The target was an Arc-like DNA binding domain-containing protein from Comamonadaceae.

Target sequence: MALSHYTMSTPNTMHPKPFQVRMKAETHRWIHDQAKAQERSANWIINRVLEEARERQLAAQRPQS

Starting antibody Fv, numbered sequentially along each chain: VH: QVQLVQSGAEVKKPGSSVKVSCKASGGSLRGDFISWVRQAPGQGLEWMGWIYPLFNDTNYAQKFQGRVIITADESSNTAYMELNSLKSEDTAVYYCAKLIEPFPFFPSPNSELNKTIWGQGTMVTVSS VL: DIVLTQTPLSLPVSLGDQASISCRSSQSLVNGYLYNYLHWYLQKPGQSPKLLIYKVSNRASGVPDRFSGSGSGTDFTLKISRVEAEDLGVYFCSQIGYGLRITFGAGTKLELK

All structures and binding outcomes here were predicted by computation, not measured.

## VH Phe106→Leu

VH Phe106 lay against the target's Glu52, Ala53 and Arg56, with a backbone hydrogen bond to Arg56. The leucine variant was level with the starting design by the score, so the parent stayed. Leucine made no lasting contact, while VH Phe103 gained packing on target Gln34. The ring seemed dispensable here.

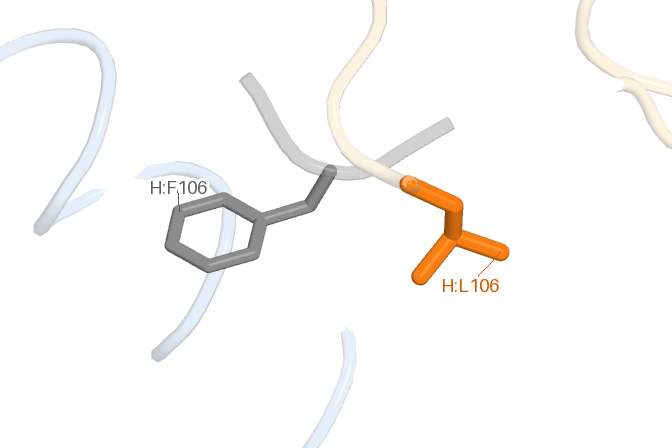
VH Phe106→Leu, with the old binder overlaid on the new pose; close-ups show old side chains gray, new ones orange and any nearby target residues blue. In every panel, a dashed line is a polar contact in that particular model; the description keeps to bonds found in a majority of the models.

## VL Gly99→Thr

VL Gly99 formed a backbone-to-backbone hydrogen bond with target Ala37. Threonine was inferior by the score, and the complex could not be modelled with confidence. Such a close backbone approach may leave no room for a side chain.

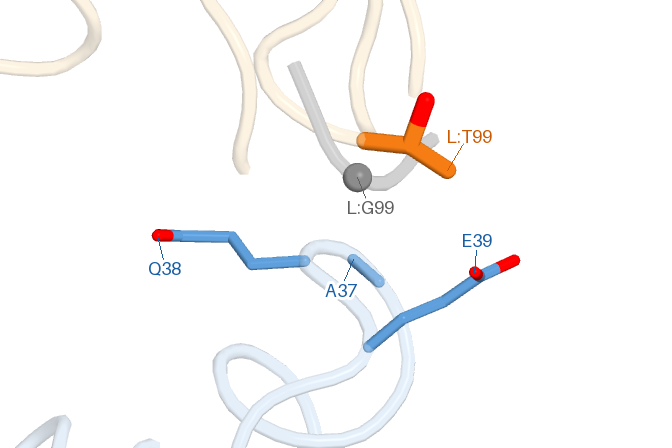
VL Gly99→Thr beside target Ala37, Gln38 and Glu39.

## VH Glu101→Gly

VH Glu101 made a salt bridge with target Arg48. By the score, glycine matched the parent, which was retained. The glycine backbone hydrogen-bonded to Arg48, while VH Phe103 lost its own bond to that residue. The salt bridge apparently was not essential.

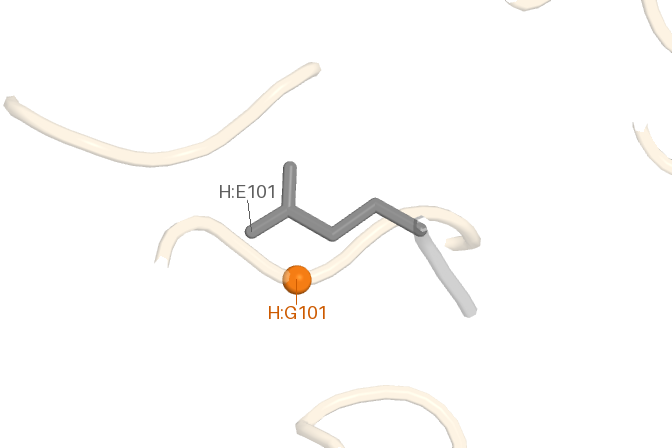
VH Glu101→Gly, with the old binder overlaid on the new pose.

## VH Tyr52→Asn and Phe106→Trp

VH Tyr52 packed against target Trp44 and Arg48 and hydrogen-bonded to Glu52; VH Phe106 touched Glu52, Ala53 and Arg56. The double substitution proved inferior by the score and yielded no reliable pose. Lost tyrosine contacts or tryptophan's bulk could each have been responsible.

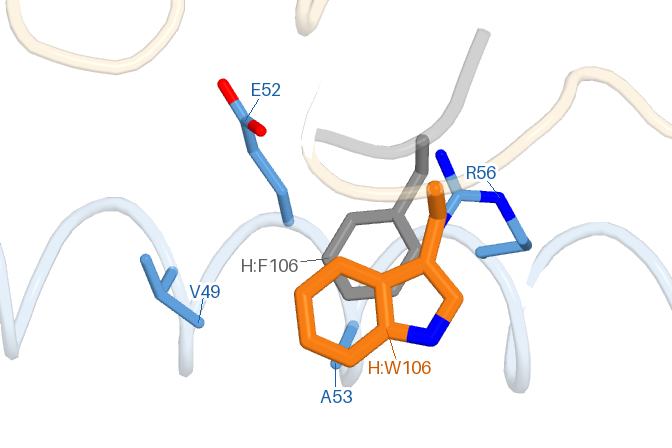
VH Phe106→Trp beside target Val49, Glu52, Ala53 and Arg56.

## VH Phe105→Tyr and VL Tyr98→Arg

VH Phe105 nestled among target Trp30, Gln34, Arg48 and Val49, while VL Tyr98 rested on Lys36, Ala37 and Glu39. This variant was superior by the score and became the parent.

VH Tyr105 kept the ring's packing and added hydrogen bonds to target Gln34 and Gln38, whose amides suit a hydroxyl. VL Arg98 bonded to the target's Lys36 backbone and lay against Glu39, although VL Arg101 lost its salt bridge there. This variant alone could not apportion the credit.

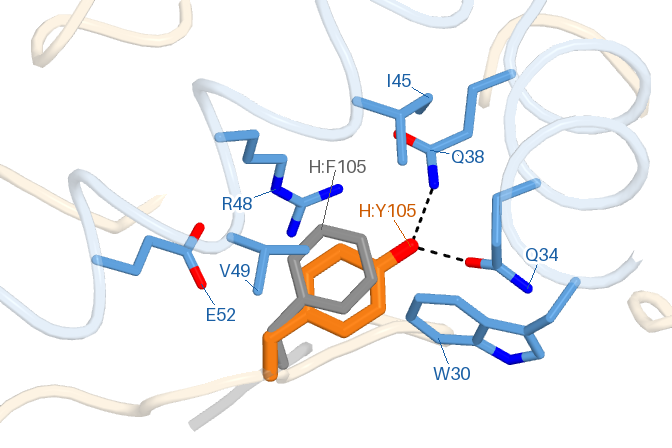
VH Phe105→Tyr among target Trp30, Gln34, Gln38, Arg48 and Val49.

## VH Phe106→Pro

In the new parent, VH Phe106 covered target Val49, Glu52, Ala53 and Arg56, its backbone bonding to Glu52. Proline was inferior by the score. It held no stable contact, the pose shifted, and VH Tyr105 lost its Trp30 packing and Gln34 bond. Since leucine had shed contacts harmlessly, proline's constrained backbone was the likelier problem.

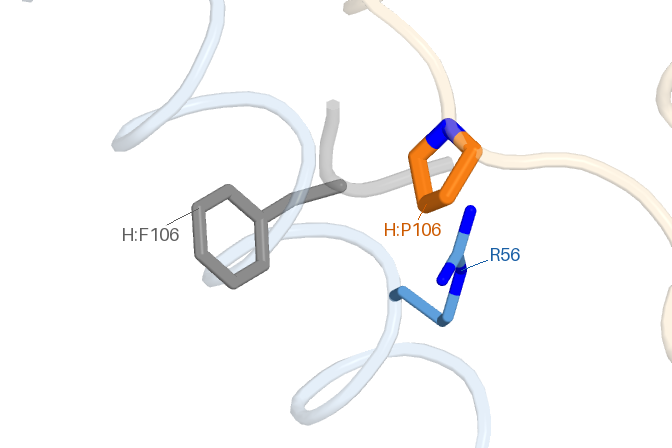
VH Phe106→Pro near target Arg56, with the old binder overlaid on the new pose.

## VH Phe103→Ser

VH Phe103 packed against target Gln34, Ala37 and Gln38, with a backbone bond to Arg48. By the score, serine was inferior. It made only a backbone bond to Glu52, and VH Glu101 and Tyr105 lost contacts with Arg48. The ring probably both covered the target helix and steadied its own loop.

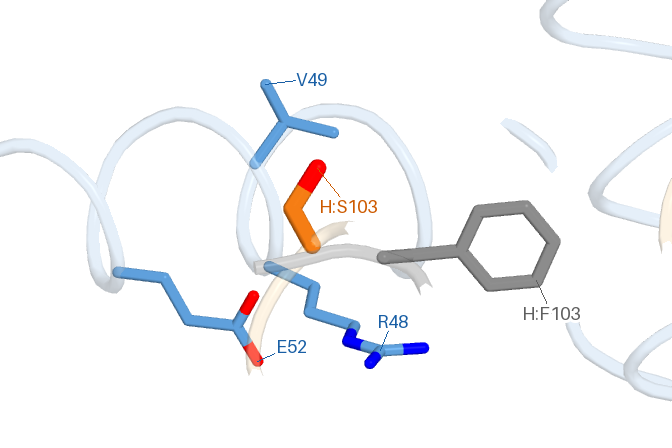
VH Phe103→Ser near target Arg48, Val49 and Glu52, with the old binder overlaid on the new pose.

## VH Phe106→Pro and VL Arg98→Gly

VH Phe106 lay along the target helix from Val49 to Arg56, and VL Arg98 touched Lys36 and Glu39. The pair was inferior to the parent by the score. Proline again made no lasting contact, glycine only grazed Ala37 and Glu39, and VH Phe103 lost its packing. Proline had already hurt alone, so glycine's share remained unclear.

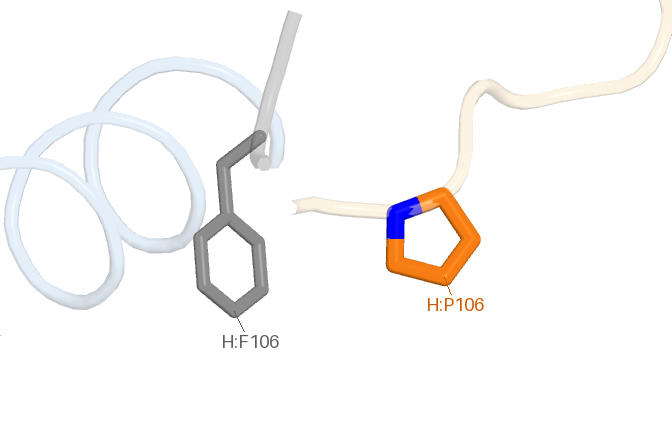
VH Phe106→Pro, with the old binder overlaid on the new pose.

## VL Tyr37→Asn

VL Tyr37, in CDR-L1, had no persistent contact with the target. The asparagine variant emerged superior by the score and was carried forward. Asparagine also stayed off the target, and VH Phe106 lost its packing on Arg56. The contacts did not explain the gain.

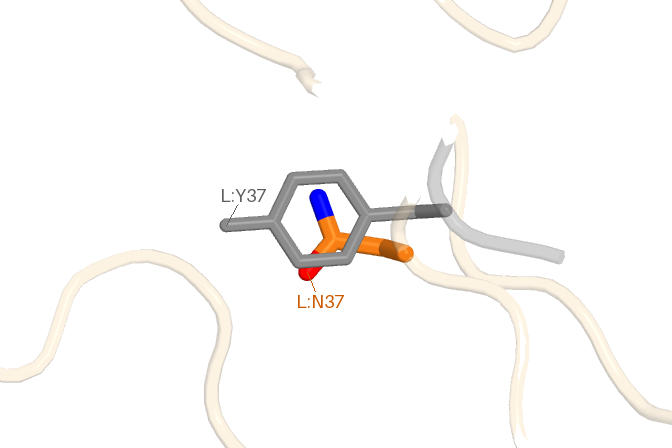
VL Tyr37→Asn, with no target residue close enough to draw.

## VH Gly31→Ala and Tyr105→Met

VH Gly31 only brushed target Glu52, whereas VH Tyr105 packed among Trp30, Gln34, Arg48 and Val49 and bonded to Gln34 and Gln38. The result was inferior by the score. Alanine remained peripheral, and methionine touched Arg48, Val49 and Glu52 but neither Trp30 nor the glutamines. Those losses were a plausible cause, though neither substitution was isolated.

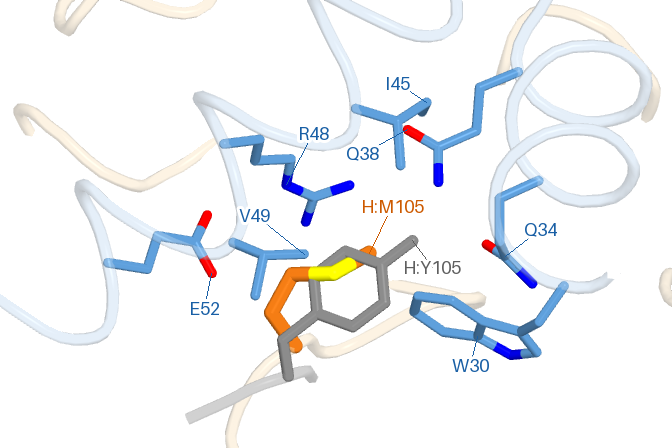
VH Tyr105→Met among target Trp30, Gln34, Gln38, Arg48, Val49 and Glu52.

## VL Gly99→Lys

VL Gly99 still held its backbone bond to target Ala37. Lysine was far inferior by the score, with no trustworthy pose. As with threonine, a side chain probably obstructed the meeting of the two backbones.

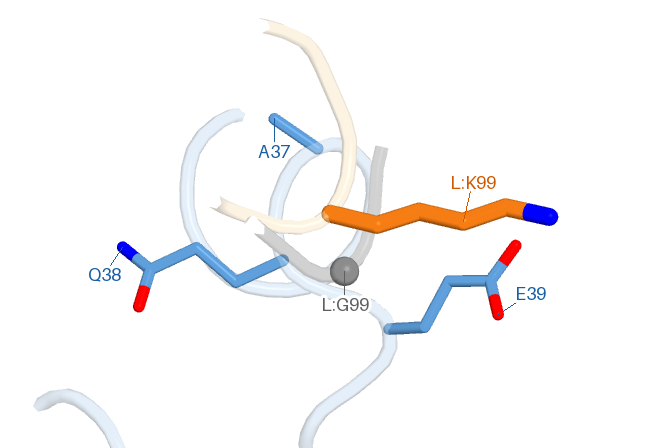
VL Gly99→Lys beside target Ala37, Gln38 and Glu39.

## VH Phe55→Trp and VL Arg98→His

VH Phe55 sat against target Trp44, Asn47, Arg48 and Glu51, and VL Arg98 against Glu39. By the score, this combination was far inferior, and its placement was uncertain. Tryptophan may have been too large for its site, but histidine could also have contributed.

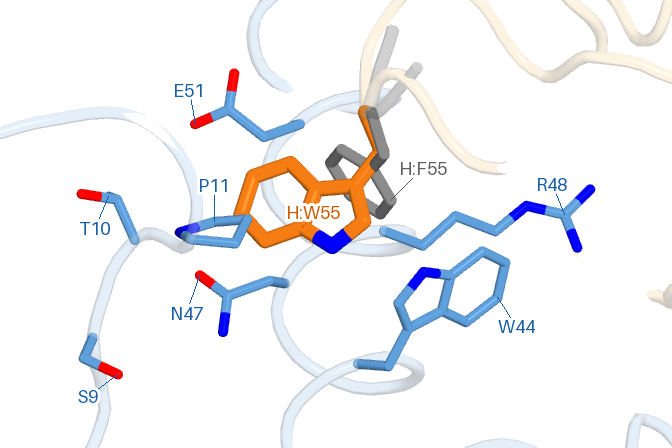
VH Phe55→Trp near target Pro11, Trp44, Asn47, Arg48 and Glu51.

## VH Tyr105→Phe

This substitution removed the hydroxyl from VH Tyr105, which bonded to target Gln34 and Gln38. The variant was inferior by the score. Phenylalanine packed against the same four residues but made neither hydrogen bond, suggesting that the hydroxyl had contributed to the earlier paired gain.

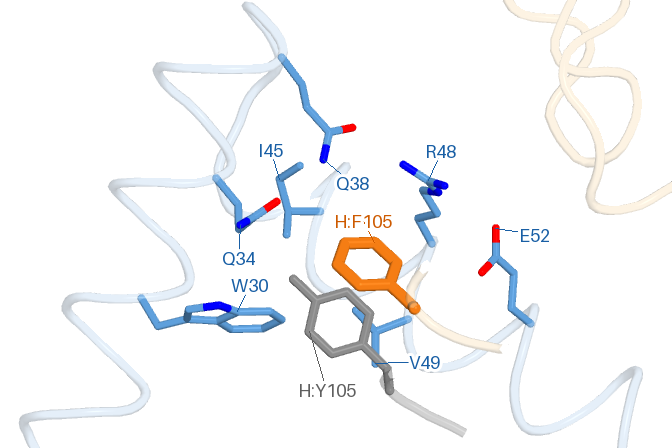
VH Tyr105→Phe among target Trp30, Gln34, Gln38, Arg48 and Val49.

## VH Phe55→Pro

VH Phe55 reached from CDR-H2 to target Trp44, Asn47, Arg48 and Glu51. Proline left the design far inferior by the score, without a dependable pose. It probably could not span this patch and may have distorted the loop.

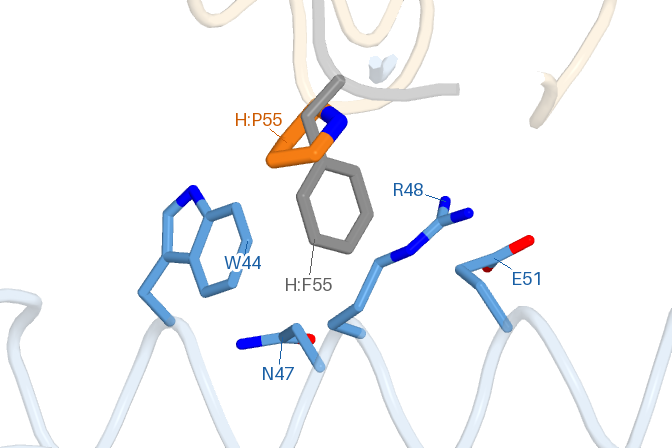
VH Phe55→Pro beside target Trp44, Asn47, Arg48 and Glu51.

## VH Arg30→Ile

VH Arg30 formed a salt bridge with target Glu55, but also sat near the like-charged Arg54. Isoleucine was inferior by the score. It kept the packing on Glu55 without the salt bridge, so the attraction had probably outweighed the repulsion.

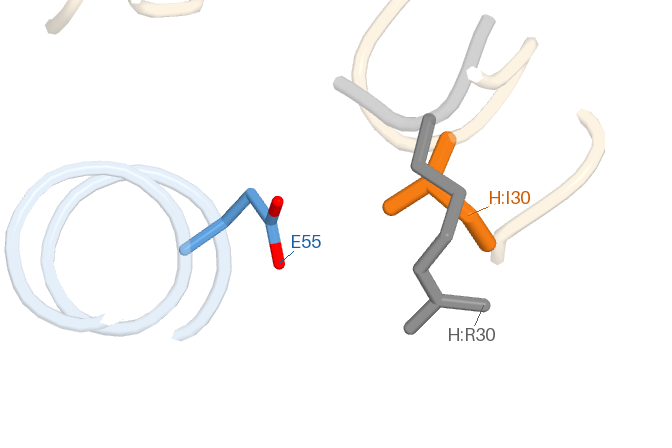
VH Arg30→Ile beside target Glu55.

## VL Arg98→Tyr

VL Arg98 leaned on target Glu39. Restoring tyrosine gave a variant comparable by the score, and the parent kept arginine. Tyrosine covered Lys36, Ala37 and Glu39, and VL Arg101 regained its salt bridge with Glu39. Either arrangement seemed adequate, again pointing to VH Tyr105 as the source of the paired gain.

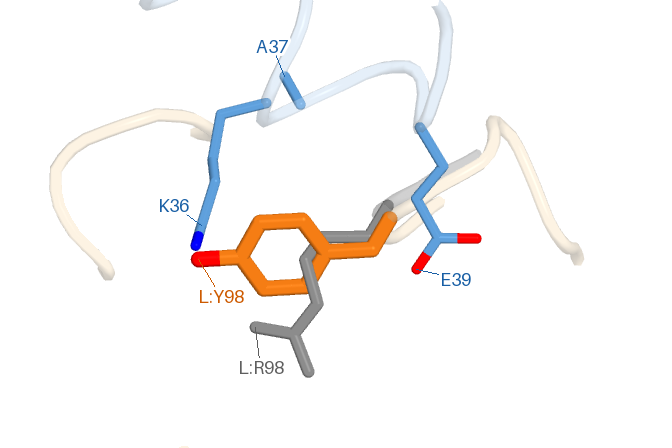
VL Arg98→Tyr beside target Lys36, Ala37 and Glu39.

## VH Phe103→Gln

The ring of VH Phe103 lay over target Gln34, Ala37 and Gln38. Glutamine came out inferior by the score. It made just a glancing contact with Arg48. Like serine, this polar residue apparently could not replace a broad nonpolar face.

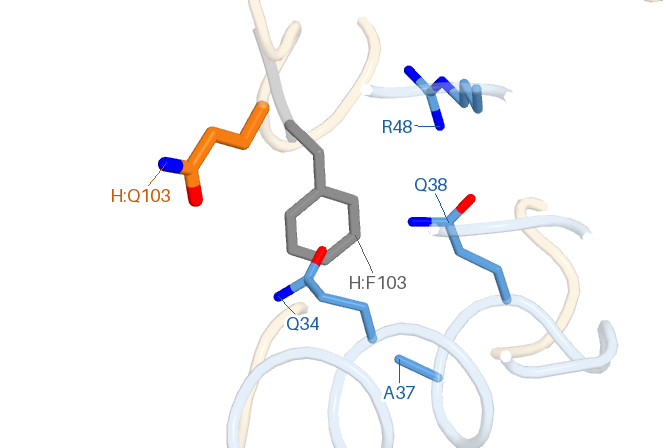
VH Phe103→Gln near target Gln34, Ala37, Gln38 and Arg48.

## VH Phe55→Met

VH Phe55 packed against target Trp44, Asn47, Arg48 and Glu51. Methionine was superior by the score and was adopted. It kept all four contacts, while VH Leu54 and Tyr105 gained packing on target Glu52, and VH Asp57 on Trp44. A flexible hydrophobic chain may have let its neighbours settle closer.

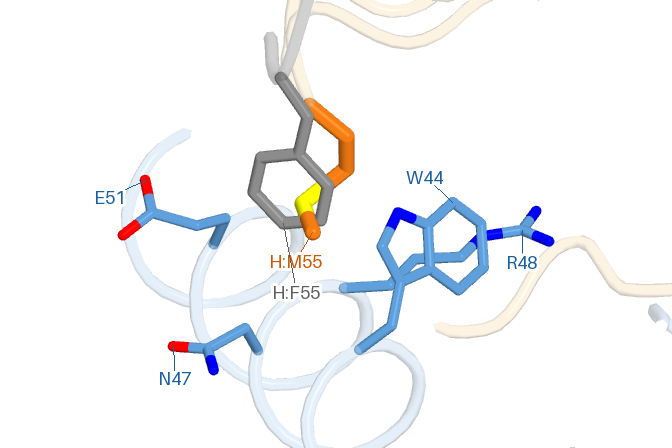
VH Phe55→Met beside target Trp44, Asn47, Arg48 and Glu51.

## What the predictions favored

That last variant was the best overall, far superior to the start by the score and with a confidently modelled interface. It carried VH Phe55→Met and Phe105→Tyr, and VL Tyr37→Asn and Tyr98→Arg.

Final sequence: VH: QVQLVQSGAEVKKPGSSVKVSCKASGGSLRGDFISWVRQAPGQGLEWMGWIYPLMNDTNYAQKFQGRVIITADESSNTAYMELNSLKSEDTAVYYCAKLIEPFPYFPSPNSELNKTIWGQGTMVTVSS VL: DIVLTQTPLSLPVSLGDQASISCRSSQSLVNGYLYNNLHWYLQKPGQSPKLLIYKVSNRASGVPDRFSGSGSGTDFTLKISRVEAEDLGVYFCSQIGRGLRITFGAGTKLELK

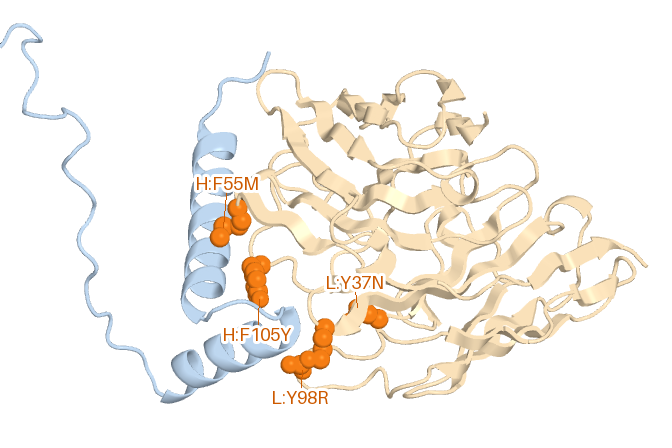
The final complex, with the target pale blue, the binder pale orange and the changed side chains as orange spheres.

The predictions favored aromatic CDR-H3 residues against the target's helices: phenylalanine at VH 103 over Gln34, Ala37 and Gln38, and tyrosine at VH 105 to pack near Trp30 and bond to both glutamines. They preferred flexible, hydrophobic methionine at VH 55, a positive charge at VH 30 facing target Glu55, and glycine at VL 99 against target Ala37. Asparagine at VL 37 helped for unexplained reasons.

VH Tyr52, Asp57 and Thr58 supplied polar contacts to target Glu52, Trp44 and Arg40, but were never tested individually. VL 98 accepted arginine or tyrosine, and the starting design tolerated glycine at VH 101 and leucine at VH 106. The predictions argued against proline at VH 55 or 106, polar replacements at VH 103, losing the VH 105 hydroxyl, and adding a side chain at VL 99.